Designing a minibinder against a cyclic-phosphate processing receiver domain

The target was a cyclic-phosphate processing receiver domain-containing protein from Lactobacillaceae.

Target sequence: MKLFLDDLRNVPEGWELVNTVPELEEVFLKHKDQVTHISLDNSLGWNTPQGKTFVDDFIEHQWDVENIWLHSSDFMAVDYMKEQLDIARRGGVISENIKVQIKNYPEDYK

Starting binder sequence: QSEKFREAKKELSEIAKKLPDASTEEVYEIFKEVLEERGLDEKEAEQLLPRMMVLHAILKERRERRRAAQ

Predicted complex (target, then binder):
Amino acid sequence: MKLFLDDLRNVPEGWELVNTVPELEEVFLKHKDQVTHISLDNSLGWNTPQGKTFVDDFIEHQWDVENIWLHSSDFMAVDYMKEQLDIARRGGVISENIKVQIKNYPEDYK
Amino acid sequence: QSEKFREAKKELSEIAKKLPDASTEEVYEIFKEVLEERGLDEKEAEQLLPRMMVLHAILKERRERRRAAQ
Repeated sequence: MKLFLDDLRNVPEGWELVNTVPELEEVFLKHKDQVTHISLDNSLGWNTPQGKTFVDDFIEHQWDVENIWLHSSDFMAVDYMKEQLDIARRGGVISENIKVQIKNYPEDYK
Repeated sequence: QSEKFREAKKELSEIAKKLPDASTEEVYEIFKEVLEERGLDEKEAEQLLPRMMVLHAILKERRERRRAAQ
């Protein structure tokens, strides 16, 4: 199962759309052993947590997934998310085997 | 990993979340006491303690940033 966090309606083929951080967390935890990929946008609307909040929760709860992709054009948020995940992986808080990648192009999703 | 390791990890994680304002030195001593009371062997404690200190440091820095932004 591949989860795509975005407030838009267009989701890549083979991915499941979630529109908010609370929805992403609910679906992820319900299907924990089946989720292989999570791709994060940061800006999701002004009345809801940003995608970087999912990274904060992921680290705090010491969750695990094979792939975390970042598809946001918010350069500062991407840097924050990548840095926090790197610190947590190197410190053993989360698995160092988690692949963290920036994936901003449609061809990345095929 | 042993059941003692998993239970200790859970408890240290809860402490890290509840005490983000505590100093690194205070948390270190608390973590050592918990690990000793739960009877983890030395090898498991040496694996777990540094990981939980990193978790605490992450949460402490997050707390400090949010305060500075207010």

All structures and effects on binding described here were computed, and none was measured.

1. The mutation L35A was disfavored by the calculation. Position 35, in the binder's second helix, had no lasting contact with the target as either leucine or alanine. The interface contacts did not explain the loss, though the smaller side chain may have weakened the binder's own packing.

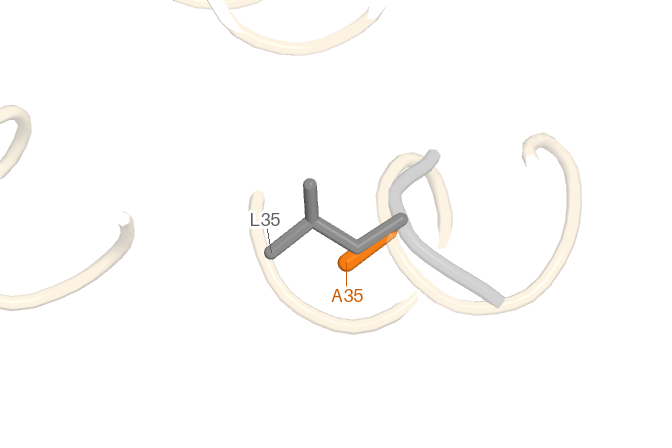
L35A, with no target residue near enough to draw; close-ups show the old side chain in gray, the new one in orange and target residues in blue. Only one of the repeated predictions is pictured each time, with dashes for its possible hydrogen bonds; only those that persist from model to model count as bonds in the text.

2. S13Y scored far below the parent sequence, the best design up to that point. In the first helix, Ser13 had hydrogen-bonded to target Gln62, whereas tyrosine bonded to and lay against target Glu60. Binder Lys17 lost its hold on Glu60, while binder Arg51 picked up target Gln62 and Val93. The ring may have displaced its neighbor, and the new contacts apparently did not compensate.

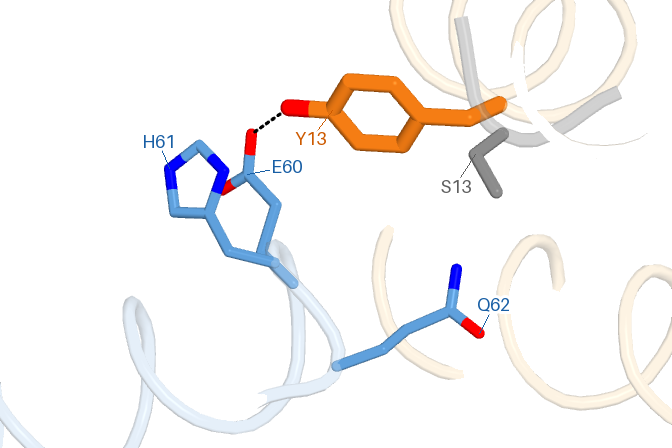
S13Y with target Glu60, His61 and Gln62.

3. L59S was predicted to be very harmful. Leu59, in the third helix, had rested against target Glu60, and with serine no reliable binding arrangement emerged. Glutamate has a nonpolar stem beneath its charge, which leucine can cover and a short, polar serine probably could not.

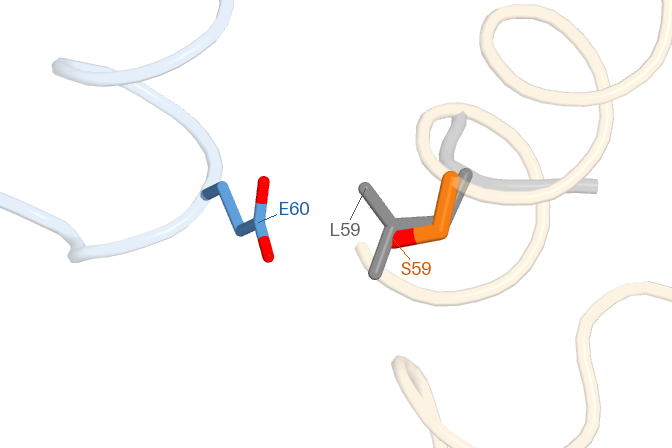
L59S with target Glu60.

4. The calculation strongly disfavored R62H. Binder Arg62, also in the third helix, had formed salt bridges with target Asp56 and Glu60, besides packing against Asp56 and hydrogen-bonding to its backbone. The histidine candidate could not be placed with confidence. Shorter and mostly uncharged, histidine was presumably a poor partner for this acidic patch.

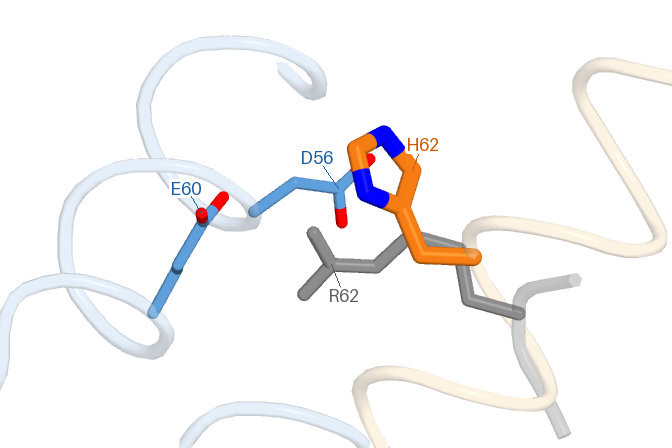
R62H with target Asp56 and Glu60.

5. K9Q and L59T together were much inferior by the score. Binder Lys9, in the first helix, had leaned on target Gln62, and Leu59 on target Glu60, but the candidate's position on the target was uncertain. Neither mutation could be blamed separately, although threonine, like serine, put a small polar group in leucine's place.

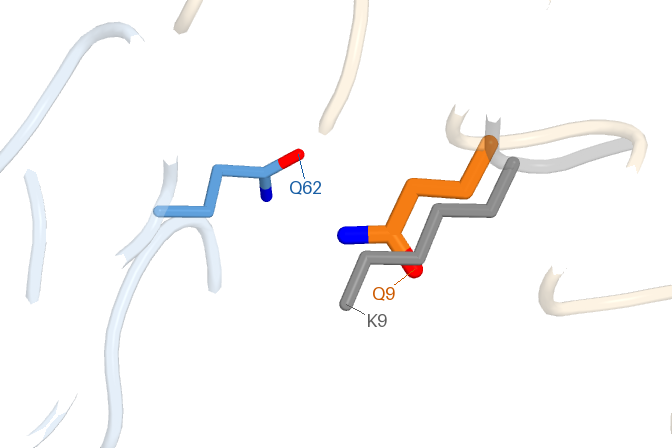
K9Q with target Gln62.

6. M52R was expected to hurt considerably. Met52, in the third helix, had only grazed target Gln62, yet arginine left no dependable model of the complex. So light a contact did not account for the result; perhaps there was little room for a larger, charged group.

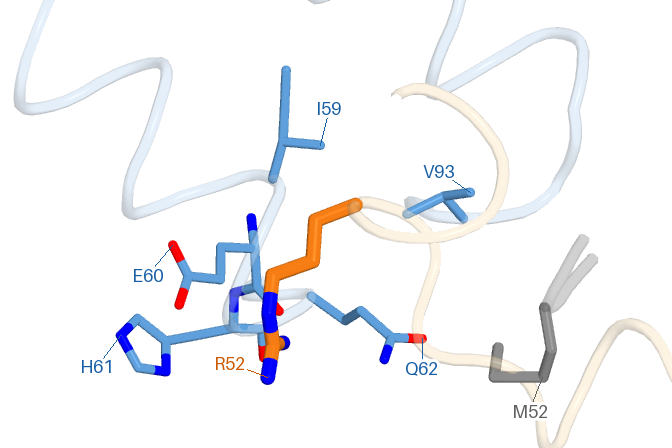
M52R, overlaid on the parent's pose, with target Ile59, Glu60, His61, Gln62 and Val93.

7. I58F was favored by the calculation. In the third helix, Ile58 had packed against target Ile59, Ile87 and Ala88. Phenylalanine kept Ile59 but traded the others for Asp56 and Glu60. Binder Arg62 gave up its backbone hydrogen bond to Asp56 and gained a salt bridge with target Asp57, binder Arg65 paired with Asp56, and binder Lys17 hydrogen-bonded to target His61. The broad ring seemed to settle the binder against the acidic helix. This candidate became the parent sequence.

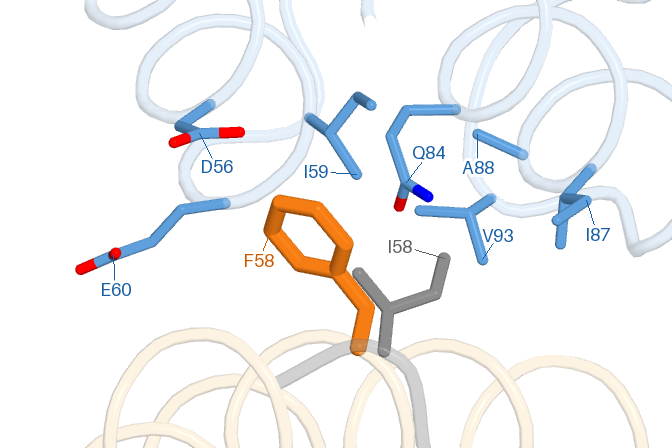
I58F with target Asp56, Ile59, Glu60, Ile87 and Ala88.

8. M52W scored far below the new parent. Met52 still only brushed target Gln62, and the tryptophan candidate found no convincing placement. Since a charged and an aromatic replacement had both fared badly, excess size was a plausible common cause, though the contacts did not establish it.

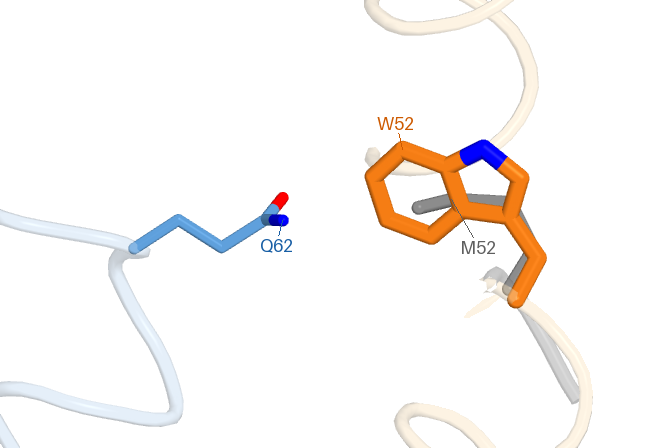
M52W with target Gln62.

9. The pair R51N and F58Q was predicted to be very harmful. Binder Arg51, in the third helix, had lain against Gly92 in a target loop; asparagine kept that contact and hydrogen-bonded to the backbone of Gly91. Binder Gln58 left target Asp56 and Glu60, packed against Ile59, Ile87 and Ala88, and hydrogen-bonded to Gln84. Binder Lys17 lost its bond to target His61. The mutations were not separated, but a polar amide among nonpolar residues may have cost more than the new bonds returned.

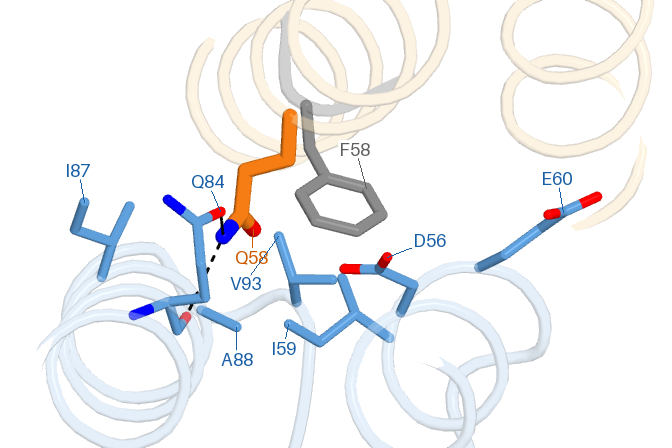
F58Q with target Asp56, Ile59, Glu60, Gln84, Ile87 and Ala88.

10. R62Y was greatly inferior by the score. Binder Arg62 had been forming salt bridges with target Asp56, Asp57 and Glu60, and with tyrosine the complex could not be modelled reliably. Tyrosine offers bulk and a hydroxyl, but it lacks the positive charge that these carboxylates appeared to need.

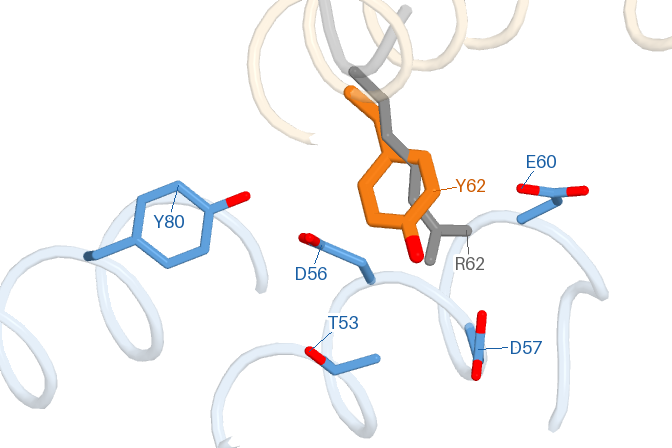
R62Y, overlaid on the parent's pose, with target Asp56, Asp57 and Glu60.

11. K9D combined with R62K was strongly disfavored. Binder position 9 skimmed target Gln62 both before and after. Lys62 kept salt bridges with target Asp57 and Glu60 and still packed against Asp56, but no longer paired with its charge. Binder Lys17 lost its bond to target His61, and binder Arg51 gained contact with target Val93. Lysine's compact amino group may have spanned the acids less well than arginine's broad guanidinium, although Asp9 could also have contributed.

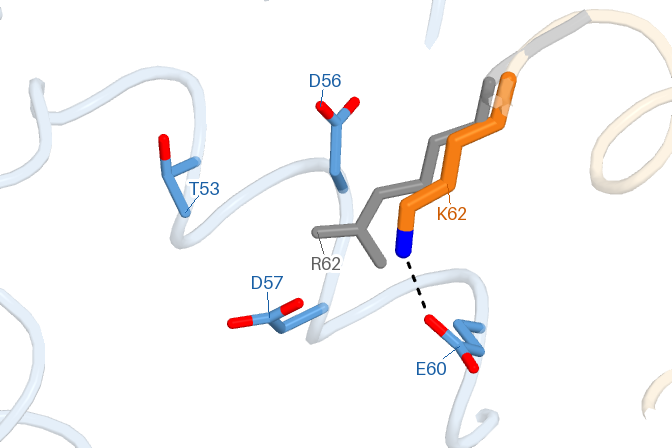
R62K with target Asp56, Asp57 and Glu60.

12. K9I with R62E was expected to hurt badly. Binder Lys9 had been marginal at target Gln62, while Arg62 had engaged the acidic patch. The candidate gave no trustworthy complex. Repulsion between the new glutamate and target Asp56, Asp57 and Glu60 was the likeliest cause, but the effect of Ile9 was not isolated.

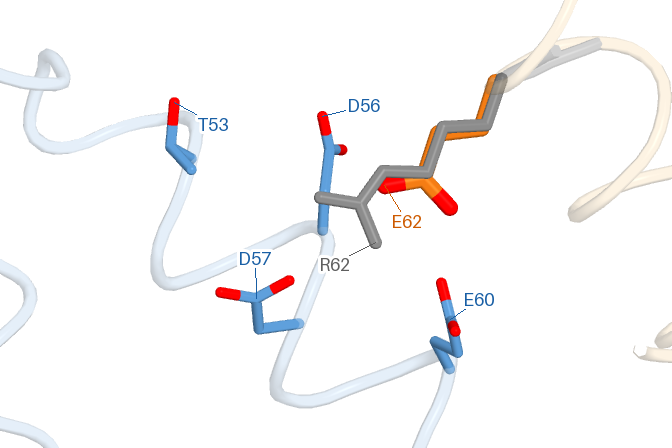
R62E, overlaid on the parent's pose, with target Asp56, Asp57 and Glu60.

13. K17R and R66E together were predicted to be helpful. In the first helix, Lys17 had packed against target Glu60 and hydrogen-bonded to His61. Arginine lay against both and bonded to the backbone of Glu60, a role that suits its flat, donor-rich tip. Near the end of the third helix, Arg66 had scarcely reached Glu60, and glutamate made no persistent contact. Neither mutation could take sole credit, and both were carried into the new parent sequence.

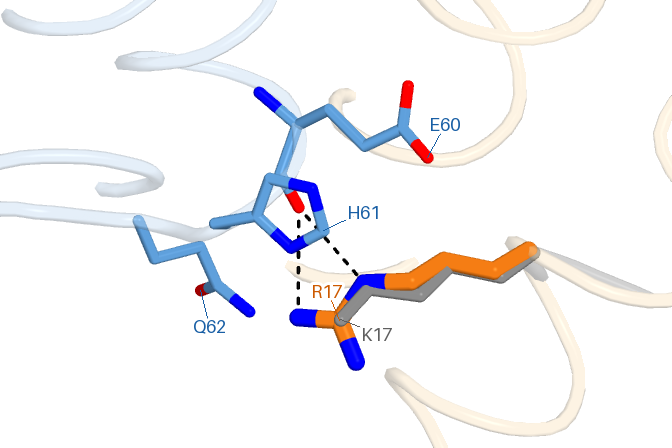
K17R with target Glu60, His61 and Gln62.

14. K10E with D41S scored about level with the parent. Neither position 10, in the binder's first helix, nor position 41, in a loop, held onto the target before or after. Binder Phe58 gained a contact with target Gln84, to no evident benefit, and the parent was retained.

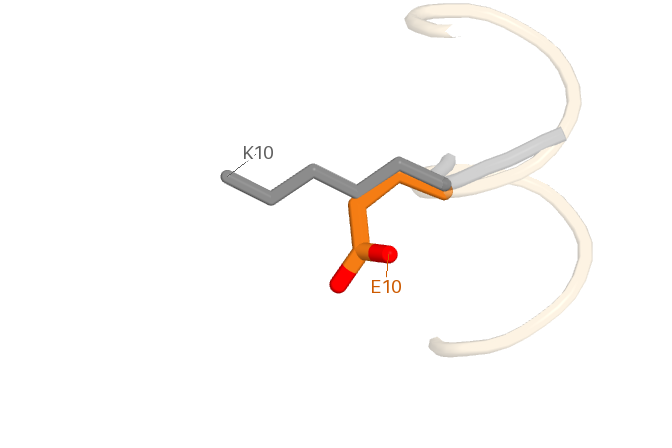
K10E, with no target residue near enough to draw.

15. The calculation strongly disfavored L55V. Leu55, in the third helix, had packed against both target Glu60 and Val93, and the valine candidate lacked a well-defined binding position. Valine is also nonpolar, but it was probably too short to span these residues, and its branching suits a helix less well.

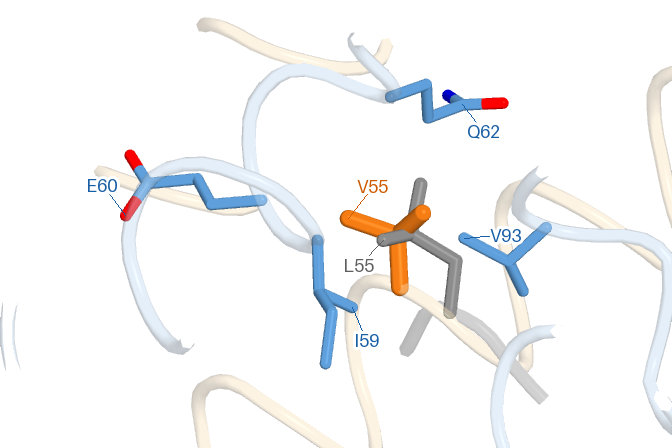
L55V with target Ile59, Glu60, Gln62 and Val93.

16. K43E was predicted to be harmless, but brought no gain and was not kept. Position 43, early in the binder's third helix, stayed clear of the target with either side chain, which probably explained why reversing its charge mattered so little.

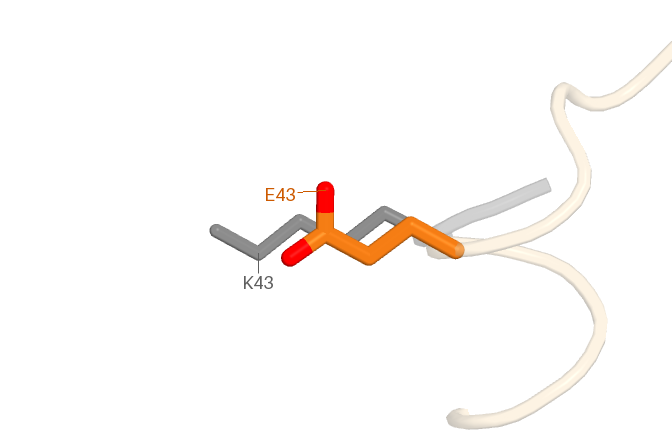
K43E, with no target residue near enough to draw.

17. L35I and E64A together left the score essentially unchanged, so the parent stood. Neither these binder residues nor their replacements touched the target consistently. Unlike alanine, isoleucine preserved the nonpolar bulk at position 35, which fitted a role in supporting the binder's fold.

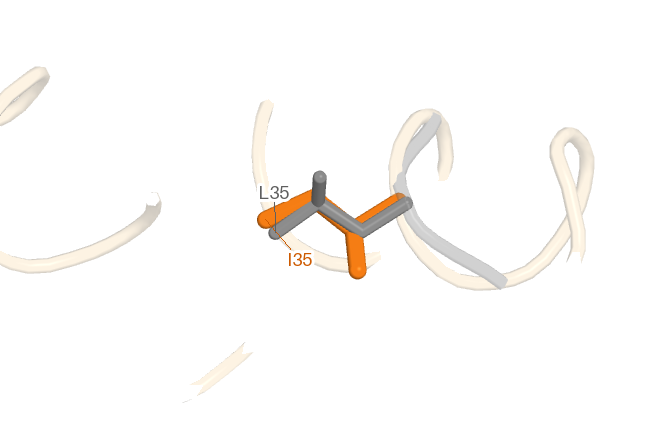
L35I, with no target residue near enough to draw.

18. R51M with R62Q scored far below the parent. Binder Met51 kept arginine's contact with target Gly92 and added Val93. Binder Gln62, however, lost the salt bridges to target Asp56, Asp57 and Glu60 and merely brushed Asp56, while binder Phe58 lost contact with Glu60. Removing the charge at position 62 was the more likely cause, though the mutations were tested only together.

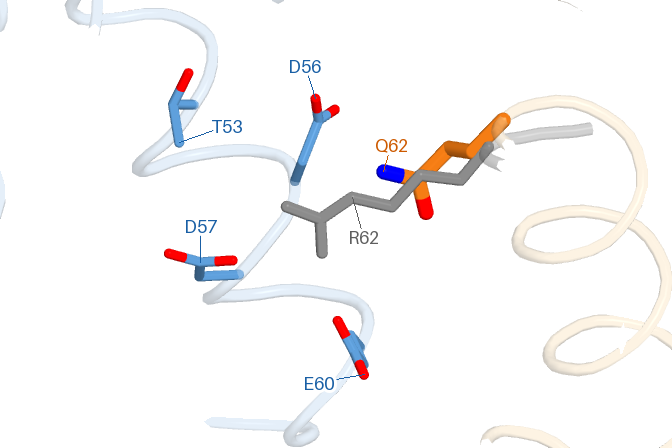
R62Q with target Asp56, Asp57 and Glu60.

19. L35I with P50G was expected neither to help nor to hurt. Position 35 and position 50, in the binder's third helix, had no sustained target contact before or after. Neighboring Arg51 gained a hydrogen bond to the backbone of target Gly92 and contact with Val93, but these brought no clear advantage, and the mutations were not kept.

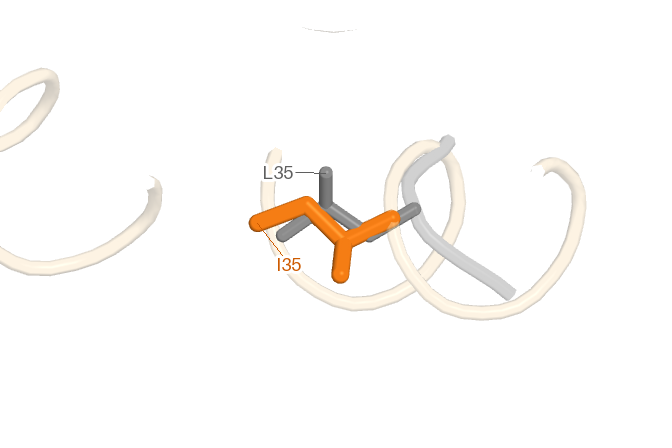
L35I, with no target residue close enough to appear.

The best design was candidate 13, carrying K17R, I58F and R66E. It scored far above the starting design, and its interface was predicted with confidence.

Final binder sequence: QSEKFREAKKELSEIARKLPDASTEEVYEIFKEVLEERGLDEKEAEQLLPRMMVLHAFLKERRERERAAQ

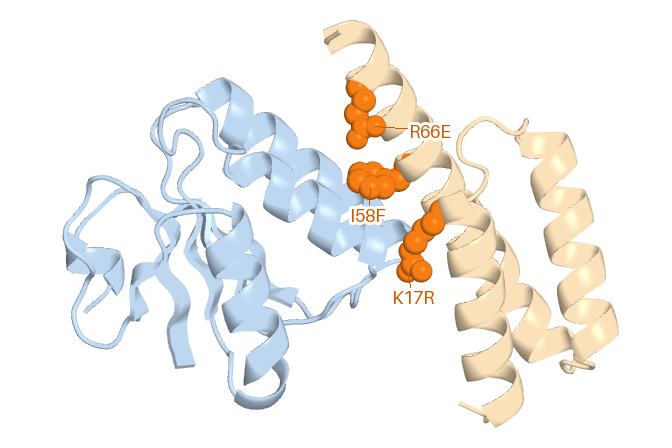
The final complex, with the target in pale blue, the binder in pale orange and side chains that differ from the start as orange spheres.

Against this target, the predictions favored a helix that combined positive charge with close nonpolar packing. Binder position 62 was best served by arginine, facing target Asp56, Asp57 and Glu60. Binder Arg65 added a salt bridge to Asp56 and, in the final model, hydrogen bonding and packing with target Tyr80. Phenylalanine was preferred at binder position 58, over target Asp56, Ile59 and Glu60. Leucine suited binder positions 55 and 59, with both covering target Glu60 and Leu55 also reaching Val93, while binder Arg51 and Val54 met the target's Gly91 to Val93 stretch. From the first helix, the favored design used a small serine at 13 to bond to target Gln62, and arginine at 17, introduced alongside Glu66, against target Glu60 and His61.

The predictions argued against replacing binder Arg62, shortening Leu55 or Leu59, adding bulk at 13 or 52, and trimming Leu35 to alanine. Other mutations away from the interface made little difference, and extra hydrogen bonds did not by themselves improve predicted binding.